Fitting a nanobody to an anti-sigma factor antagonist

This site, on an anti-sigma factor antagonist from Planctomycetota, mixes greasy side chains with polar and positively charged ones across helix and loop. A binder has to cover the former without leaving the latter buried and unpaired. The structures here were computed, and every effect comes from a model's assessment of the interface, not from measurement.

Target sequence: MQIDVQHHGAIPVVRAFGDLTGGNNTLLVDEVVKLLDQGKTRLVLDLSHVAFIGSLGIGDLVRVVTQANSMGGKVILAALSPFVDGVLKTTKLDRFFDVSPSVDEAVGRIGK

Starting nanobody: EVQLVESGGGLVQAGGSLRLSCVASGIDIRLYALAWYRQPPGNERDWVATIFLSKTDYADSVKGRFTVSRDNAKNTLYLQMNSLEPEDTATYYCWDFVNAIWGQGTLVTVSS

This is the structural model for those sequences.
Amino acid sequence: MQIDVQHHGAIPVVRAFGDLTGGNNTLLVDEVVKLLDQGKTRLVLDLSHVAFIGSLGIGDLVRVVTQANSMGGKVILAALSPFVDGVLKTTKLDRFFDVSPSVDEAVGRIGK
Amino acid sequence: EVQLVESGGGLVQAGGSLRLSCVASGIDIRLYALAWYRQPPGNERDWVATIFLSKTDYADSVKGRFTVSRDNAKNTLYLQMNSLEPEDTATYYCWDFVNAIWGQGTLVTVSS
Repeated sequence: MQIDVQHHGAIPVVRAFGDLTGGNNTLLVDEVVKLLDQGKTRLVLDLSHVAFIGSLGIGDLVRVVTQANSMGGKVILAALSPFVDGVLKTTKLDRFFDVSPSVDEAVGRIGK
Repeated sequence: EVQLVESGGGLVQAGGSLRLSCVASGIDIRLYALAWYRQPPGNERDWVATIFLSKTDYADSVKGRFTVSRDNAKNTLYLQMNSLEPEDTATYYCWDFVNAIWGQGTLVTVSS
């Protein structure tokens, strides 16, 4: 898995490429924590290039959202593949995450 | 090492109440997404309730009868089960979304 960080104005957009397998691969969590430590506590995760998520990958999403929330921030999950969206629904986490159909929609509303 | 240990199961009459406990070690339950599942005899595990980000959600079959809560000082997740019905008979499991682990389960039997 690879991570790319873009900025749309002041809003960081963290783009993930490849499968979210979690566990020993901490790249997503590490990049988000780095942004949070810089004071960028409101951010978008672009998951449009993520076709698969495993159980520990779900754990990484929980960790990222929890960390941002603990600092008074917010994470929007954007552009979920049908598979990733289905996993969130099956695990009943879809109601707890803030999900957007697109990165542009997410960026437009994360400022409020 | 992350562990979840359920307790509080037993035999109860229909209309009765039980409180299940899930004691966590190796995690701070305030920072995690946790769920209760149940496995009726001879059936698959069914989702019961989730707590994440101080929000809760319940399966339709238990809404209004079951309440999930946590005691942060004891690092313990609870499931208060009221107005129990024979259909609630199952082994109840605690689930940690971050580490993708189950507890060992606690058996609840509701007699008519």

Numbering runs sequentially along each chain, with no antibody scheme. Both chains began with an F97, so watch whose residue is meant. Each candidate was built on, and compared with, the best design so far.

The first candidate, F97W in the binder's CDR3, lowered predicted affinity. Phenylalanine had rested against target L93, and tryptophan reached I58 and T91 as well. The added contact did not pay, perhaps because the double ring fitted awkwardly.

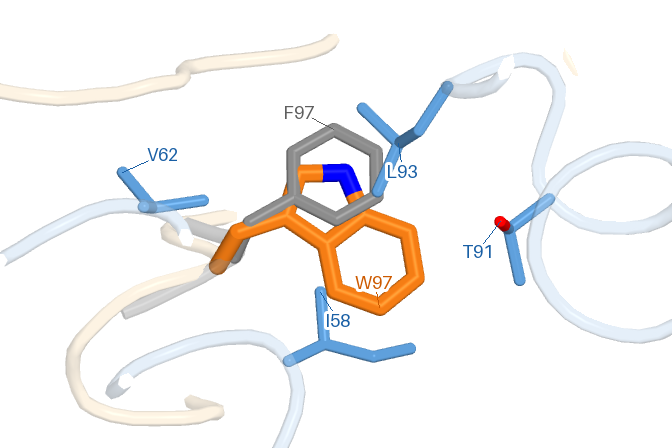
F97W beside target I58, V62, T91 and L93, with the old side chain gray, the new one orange and target residues blue. The close-ups each come from a single predicted structure, whose polar contacts are dashed; the text follows the consensus of the predictions, so the two can differ.

T50D, in CDR2, greatly weakened predicted binding. Threonine had lain against target F96, while the aspartate variant could not be placed reliably. Burying a charge beside that ring was probably costly.

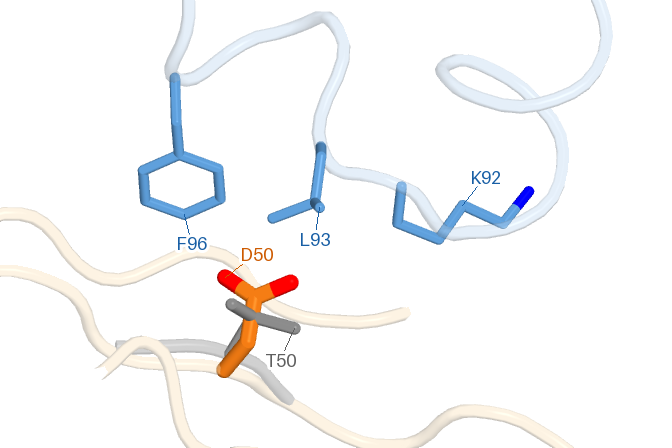
T50D overlaid on the earlier pose, near target K92, L93 and F96.

When L53H was made in CDR2, predicted binding went sharply down. Leucine had touched target N69, and histidine left the binding arrangement uncertain. A polar neighbor evidently did not guarantee that a more polar residue would suit.

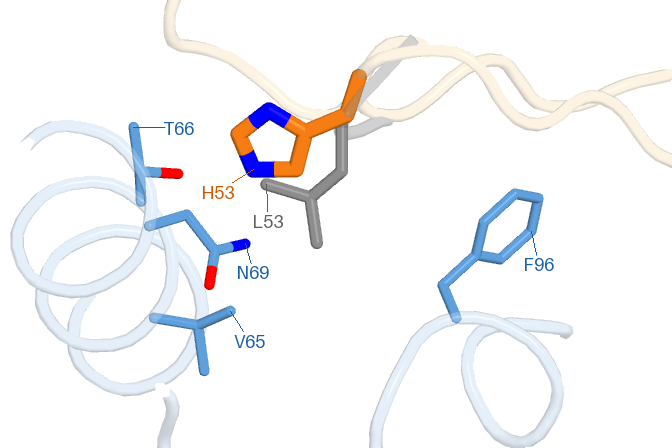
L53H near target V65, T66, N69 and F96.

The F97T variant was predicted to bind far less tightly. Threonine still met target L93, but binder V98 lost target R63 and binder A100 lost target S55. The ring may have been bracing the rest of CDR3.

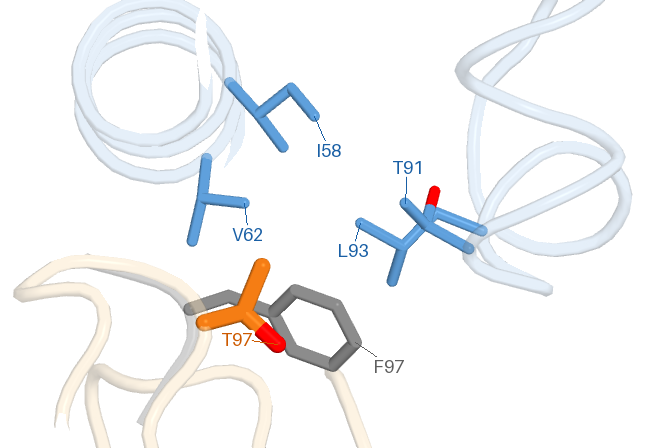
F97T with target I58, V62, T91 and L93.

With F52N in CDR2, the modelled complex seemed much more loosely bound. Phenylalanine had nestled among target V62, V65, F96 and F97, and no dependable pose emerged with asparagine. A small amide was presumably poor cover for that hydrophobic cluster.

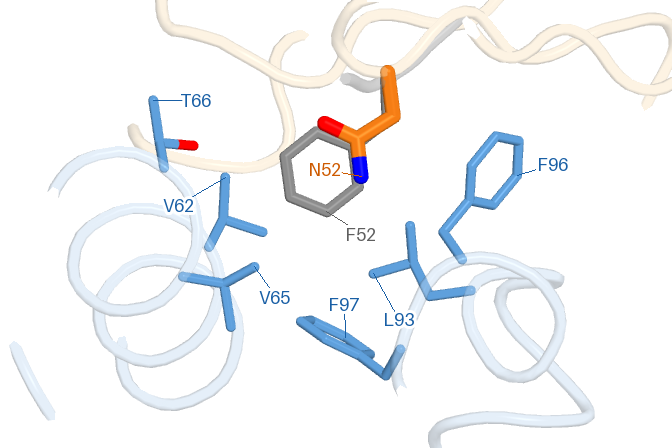
F52N overlaid on the earlier pose, among target V62, V65, F96 and F97.

F52W raised predicted affinity and was carried forward. Tryptophan kept the phenylalanine's partners, reached target L93 and hydrogen-bonded to target T66. An indole offers a broad nonpolar face plus an NH donor, which plausibly suited a greasy patch bordered by a hydroxyl.

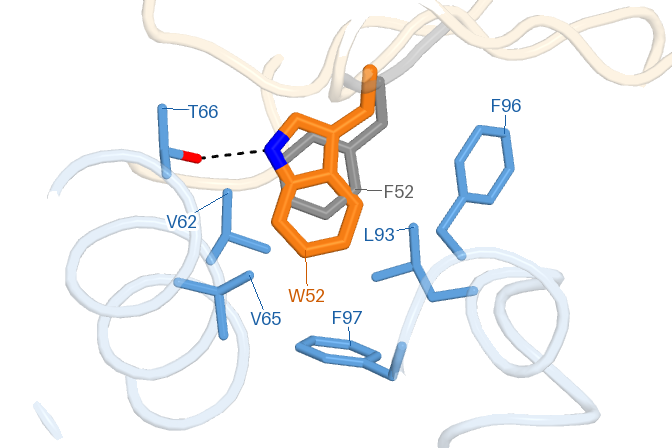
F52W among target V62, V65, T66, L93, F96 and F97.

F97Y strengthened predicted binding and joined W52 in the best design so far. Tyrosine preserved the contact with target L93, added one with T91 and hydrogen-bonded to the T91 backbone. It likely gained a polar anchor while keeping the original ring shape, which tryptophan had not done.

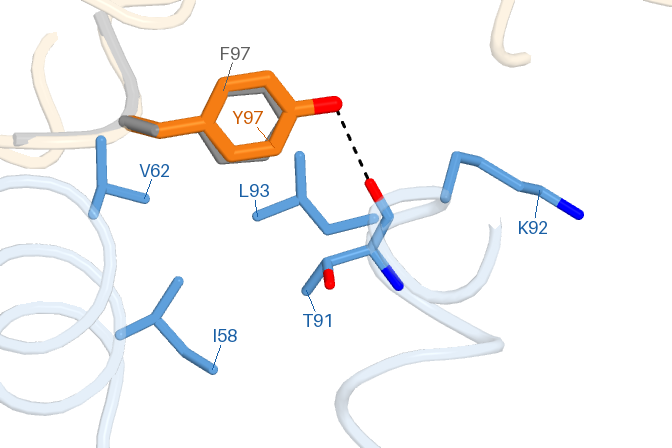
F97Y beside target T91, K92 and L93.

With D57A in CDR2, predicted binding stayed about where it was, and the edit was not adopted. Alanine gave up the salt bridge to target R95 but still touched F96. That ion pair seemed to be worth little, as often happens when water competes for the charges.

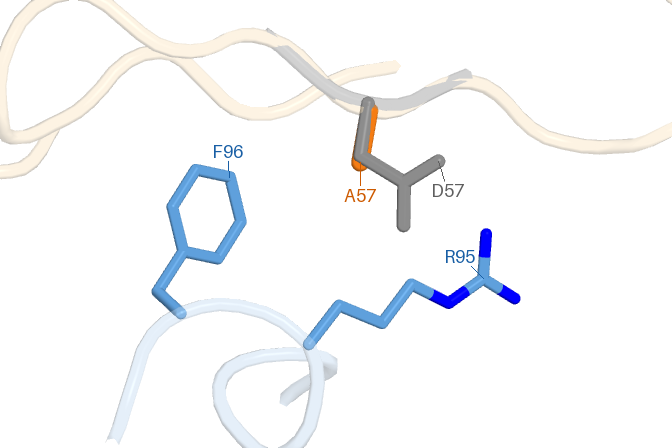
D57A next to target R95 and F96.

The Y97I variant was predicted to bind much less tightly than the best design so far. Isoleucine held on to target L93 but lost T91 and its hydrogen bond, and binder W52 slipped off L93. Hydrophobicity alone apparently could not replace the tyrosine.

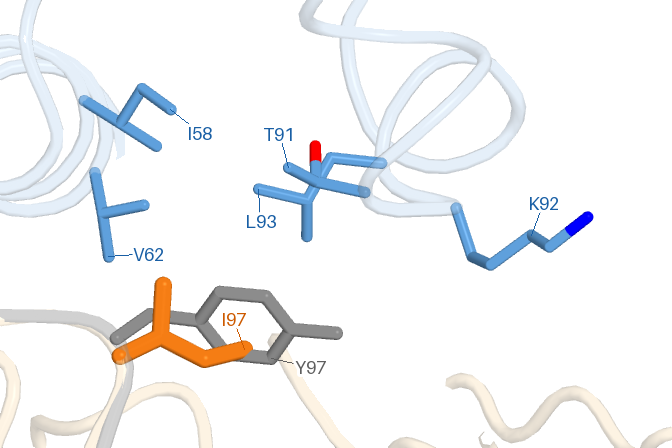
Y97I beside target T91, K92 and L93.

With D57W, the modelled complex seemed far looser. Aspartate had sat against target R95 and F96, whereas the tryptophan variant found no trustworthy placement. Since alanine had been tolerated, bulk was a likelier culprit than the missing charge.

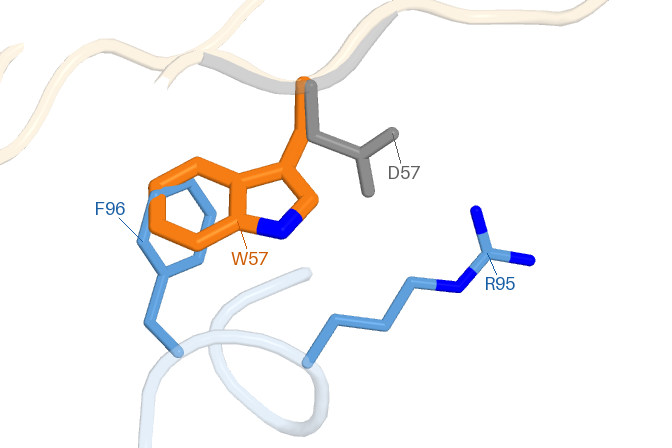
D57W overlaid on the earlier pose, next to target R95 and F96.

Y97L+A100N, both in CDR3, cut predicted affinity sharply. Tyrosine had engaged target T91 and L93, and alanine had grazed S55 and L56, but the variant's pose was too uncertain to read. The result echoed Y97I, although neither edit was isolated.

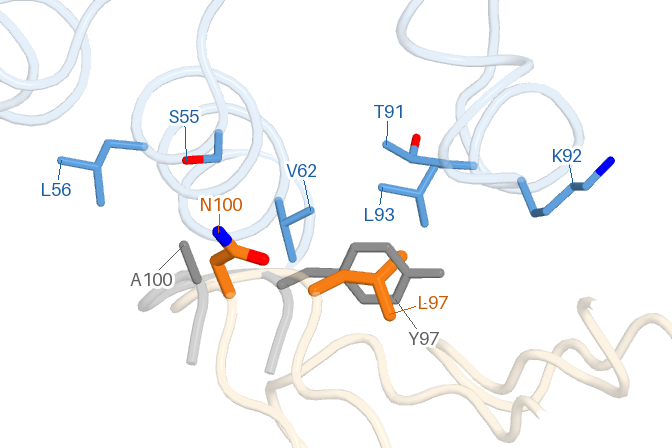
Y97L+A100N with target S55, L56, T91 and L93.

T50M+Y97M greatly weakened predicted binding. It replaced the threonine against target F96 and the tyrosine against T91 and L93, and no credible arrangement resulted. Either flexible methionine, or both, could have been responsible.

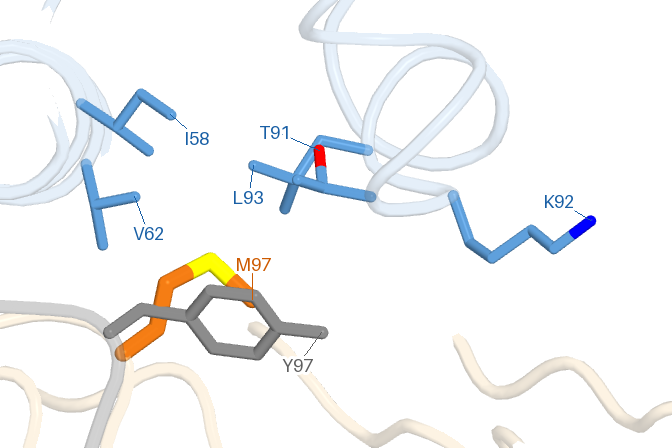
Y97M, one of the paired edits, near target T91, K92 and L93.

With D57N+Y97N, predicted binding dropped a long way. Binder N57 kept target F96 without the R95 salt bridge, N97 kept target L93 without T91, and binder W52 lost L93. The earlier tolerance of D57A pointed toward position 97 as the trouble, without proving it.

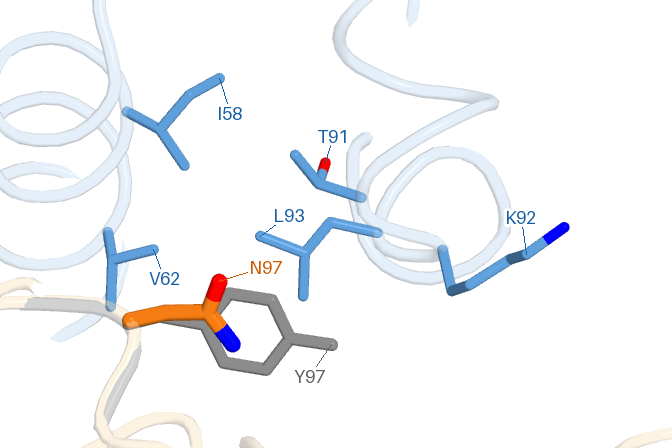
Y97N, one of the paired edits, near target T91, K92 and L93.

The Y32S+D57A variant was predicted to bind more tightly, and both edits were kept. In CDR1, tyrosine had made no consistent target contact, while serine brushed V62. Alanine again traded away the salt bridge and retained target F96, and the binder's framework W47 now met target R95. D57A alone had been neutral, so the gain presumably needed Y32S, by itself or in combination. These modest contact changes did not clearly explain it.

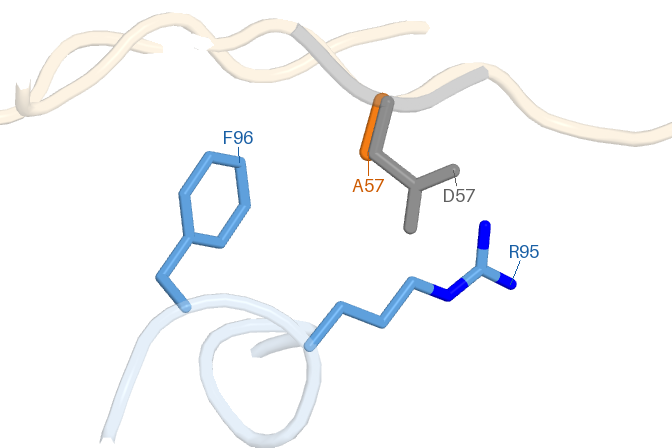
D57A, one of the paired edits, beside target R95 and F96.

With A100F, the modelled complex seemed more loosely bound. In the current design alanine lay against target S55 and L56, but phenylalanine kept only S55, although binder L53 gained target V65. The ring may have been too big to settle there.

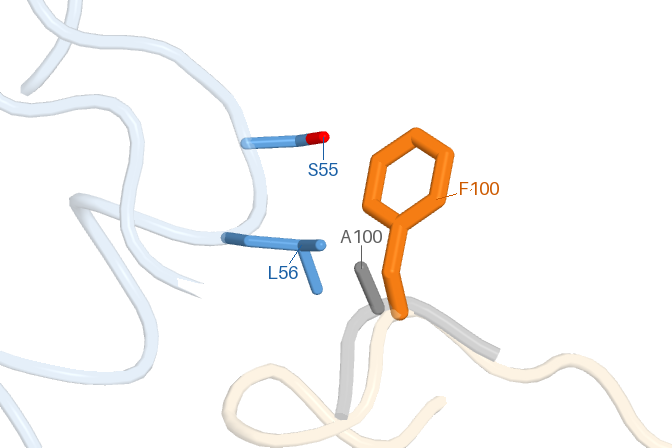
A100F next to target S55 and L56.

A33L, in CDR1, lowered predicted affinity steeply. Leucine kept alanine's contact with target V62 and reached L93, and binder L53 picked up target T66. However, binder W52 lost L93, suggesting that leucine had crowded the tryptophan.

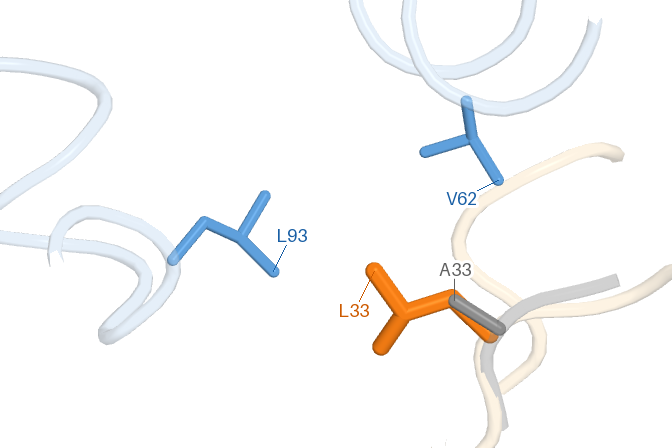
A33L with target V62 and L93.

L31F, also in CDR1, left predicted binding essentially as it was and was not kept. Leucine had only skimmed target T66, and phenylalanine lay more fully against it. Extra coverage of that polar residue apparently bought little.

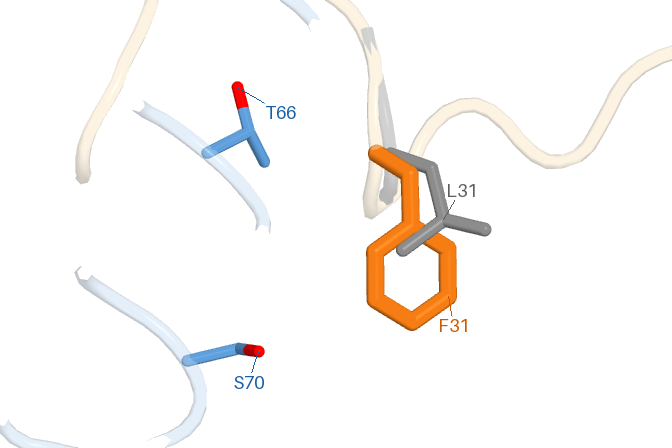
L31F near target T66 and S70.

With Y58D+V98Y, in CDR2 and CDR3 respectively, predicted binding fell heavily. The backbone hydrogen bond at binder position 58 moved from target R95 to K92. Binder Y98 extended beyond valine's partner, target V62, to R63 and T66, with a backbone hydrogen bond to R63. Elsewhere, binder W47 swapped target R95 for T91, binder K55 hydrogen-bonded to the R95 backbone, and binder A57 met K92. Binder W52 lost both L93 and its bond to T66. The interface seemed to have shifted at the tryptophan's expense, though neither edit could be singled out.

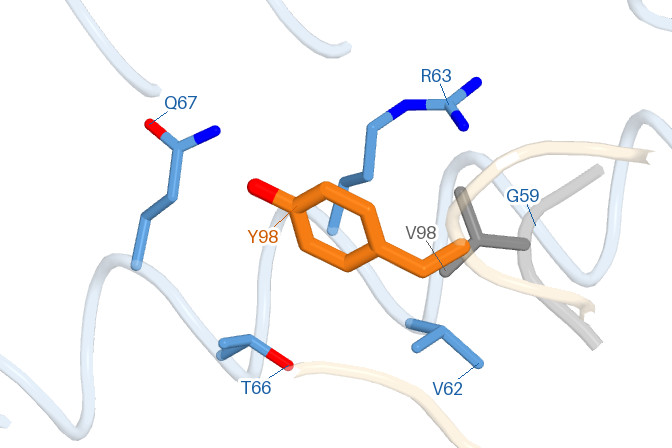
V98Y, one of the paired edits, near target V62, R63 and T66.

The S32N+V98R variant was predicted to bind less tightly. Asparagine lost serine's light touch on target V62, and arginine left valine's place against V62 to lie beside target R63. Repulsion between the arginines was a plausible cause, but the edits were only tested together.

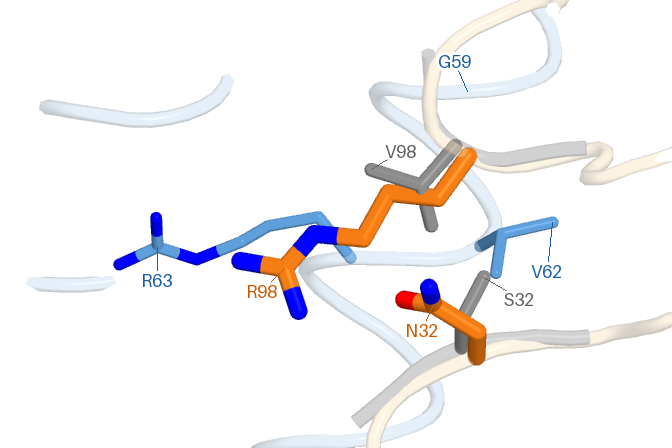
S32N+V98R with target G59, V62 and R63.

The best design overall was Y32S+F52W+D57A+F97Y. Its interface was confidently modelled, and its predicted binding was far stronger than that of the starting nanobody.

Final sequence: EVQLVESGGGLVQAGGSLRLSCVASGIDIRLSALAWYRQPPGNERDWVATIWLSKTAYADSVKGRFTVSRDNAKNTLYLQMNSLEPEDTATYYCWDYVNAIWGQGTLVTVSS

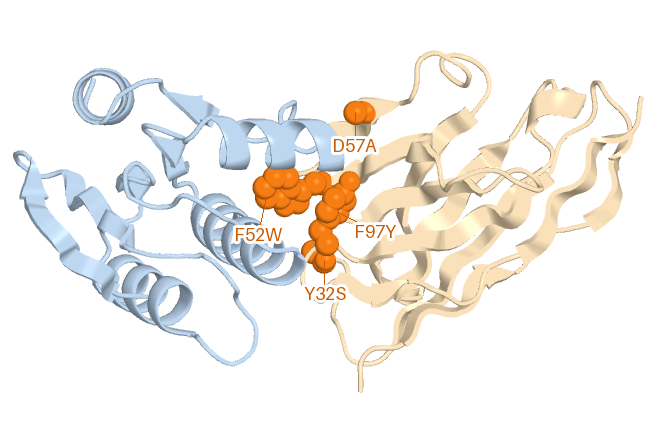
The final complex, with the target pale blue, the binder pale orange and the side chains changed from the start as orange spheres.

For this target, the predictions favor an interface carried by aromatics at binder positions 52 and 97. Tryptophan at 52 covered target V62, V65, L93, F96 and F97 while hydrogen-bonding to T66. Tyrosine at 97 lay against target L93 and bonded to the T91 backbone, and neither a larger ring nor a nonaromatic residue matched it.

Around that pair, the predictions favor compact, uncharged side chains: alanine at 33 and 100, threonine at 50, leucine at 53 and, less certainly, valine at 98. Serine at 32 helped in combination with alanine at 57, the salt bridge to target R95 was dispensable, and position 31 accepted leucine or phenylalanine. The things to avoid are bulk at 33, 57 or 100, an acid at 50, histidine at 53 and probably a positive charge beside target R63. Above all, be wary of added contacts that cost binder W52 its hold on target L93, since every candidate seen to lose that contact had much weaker predicted binding.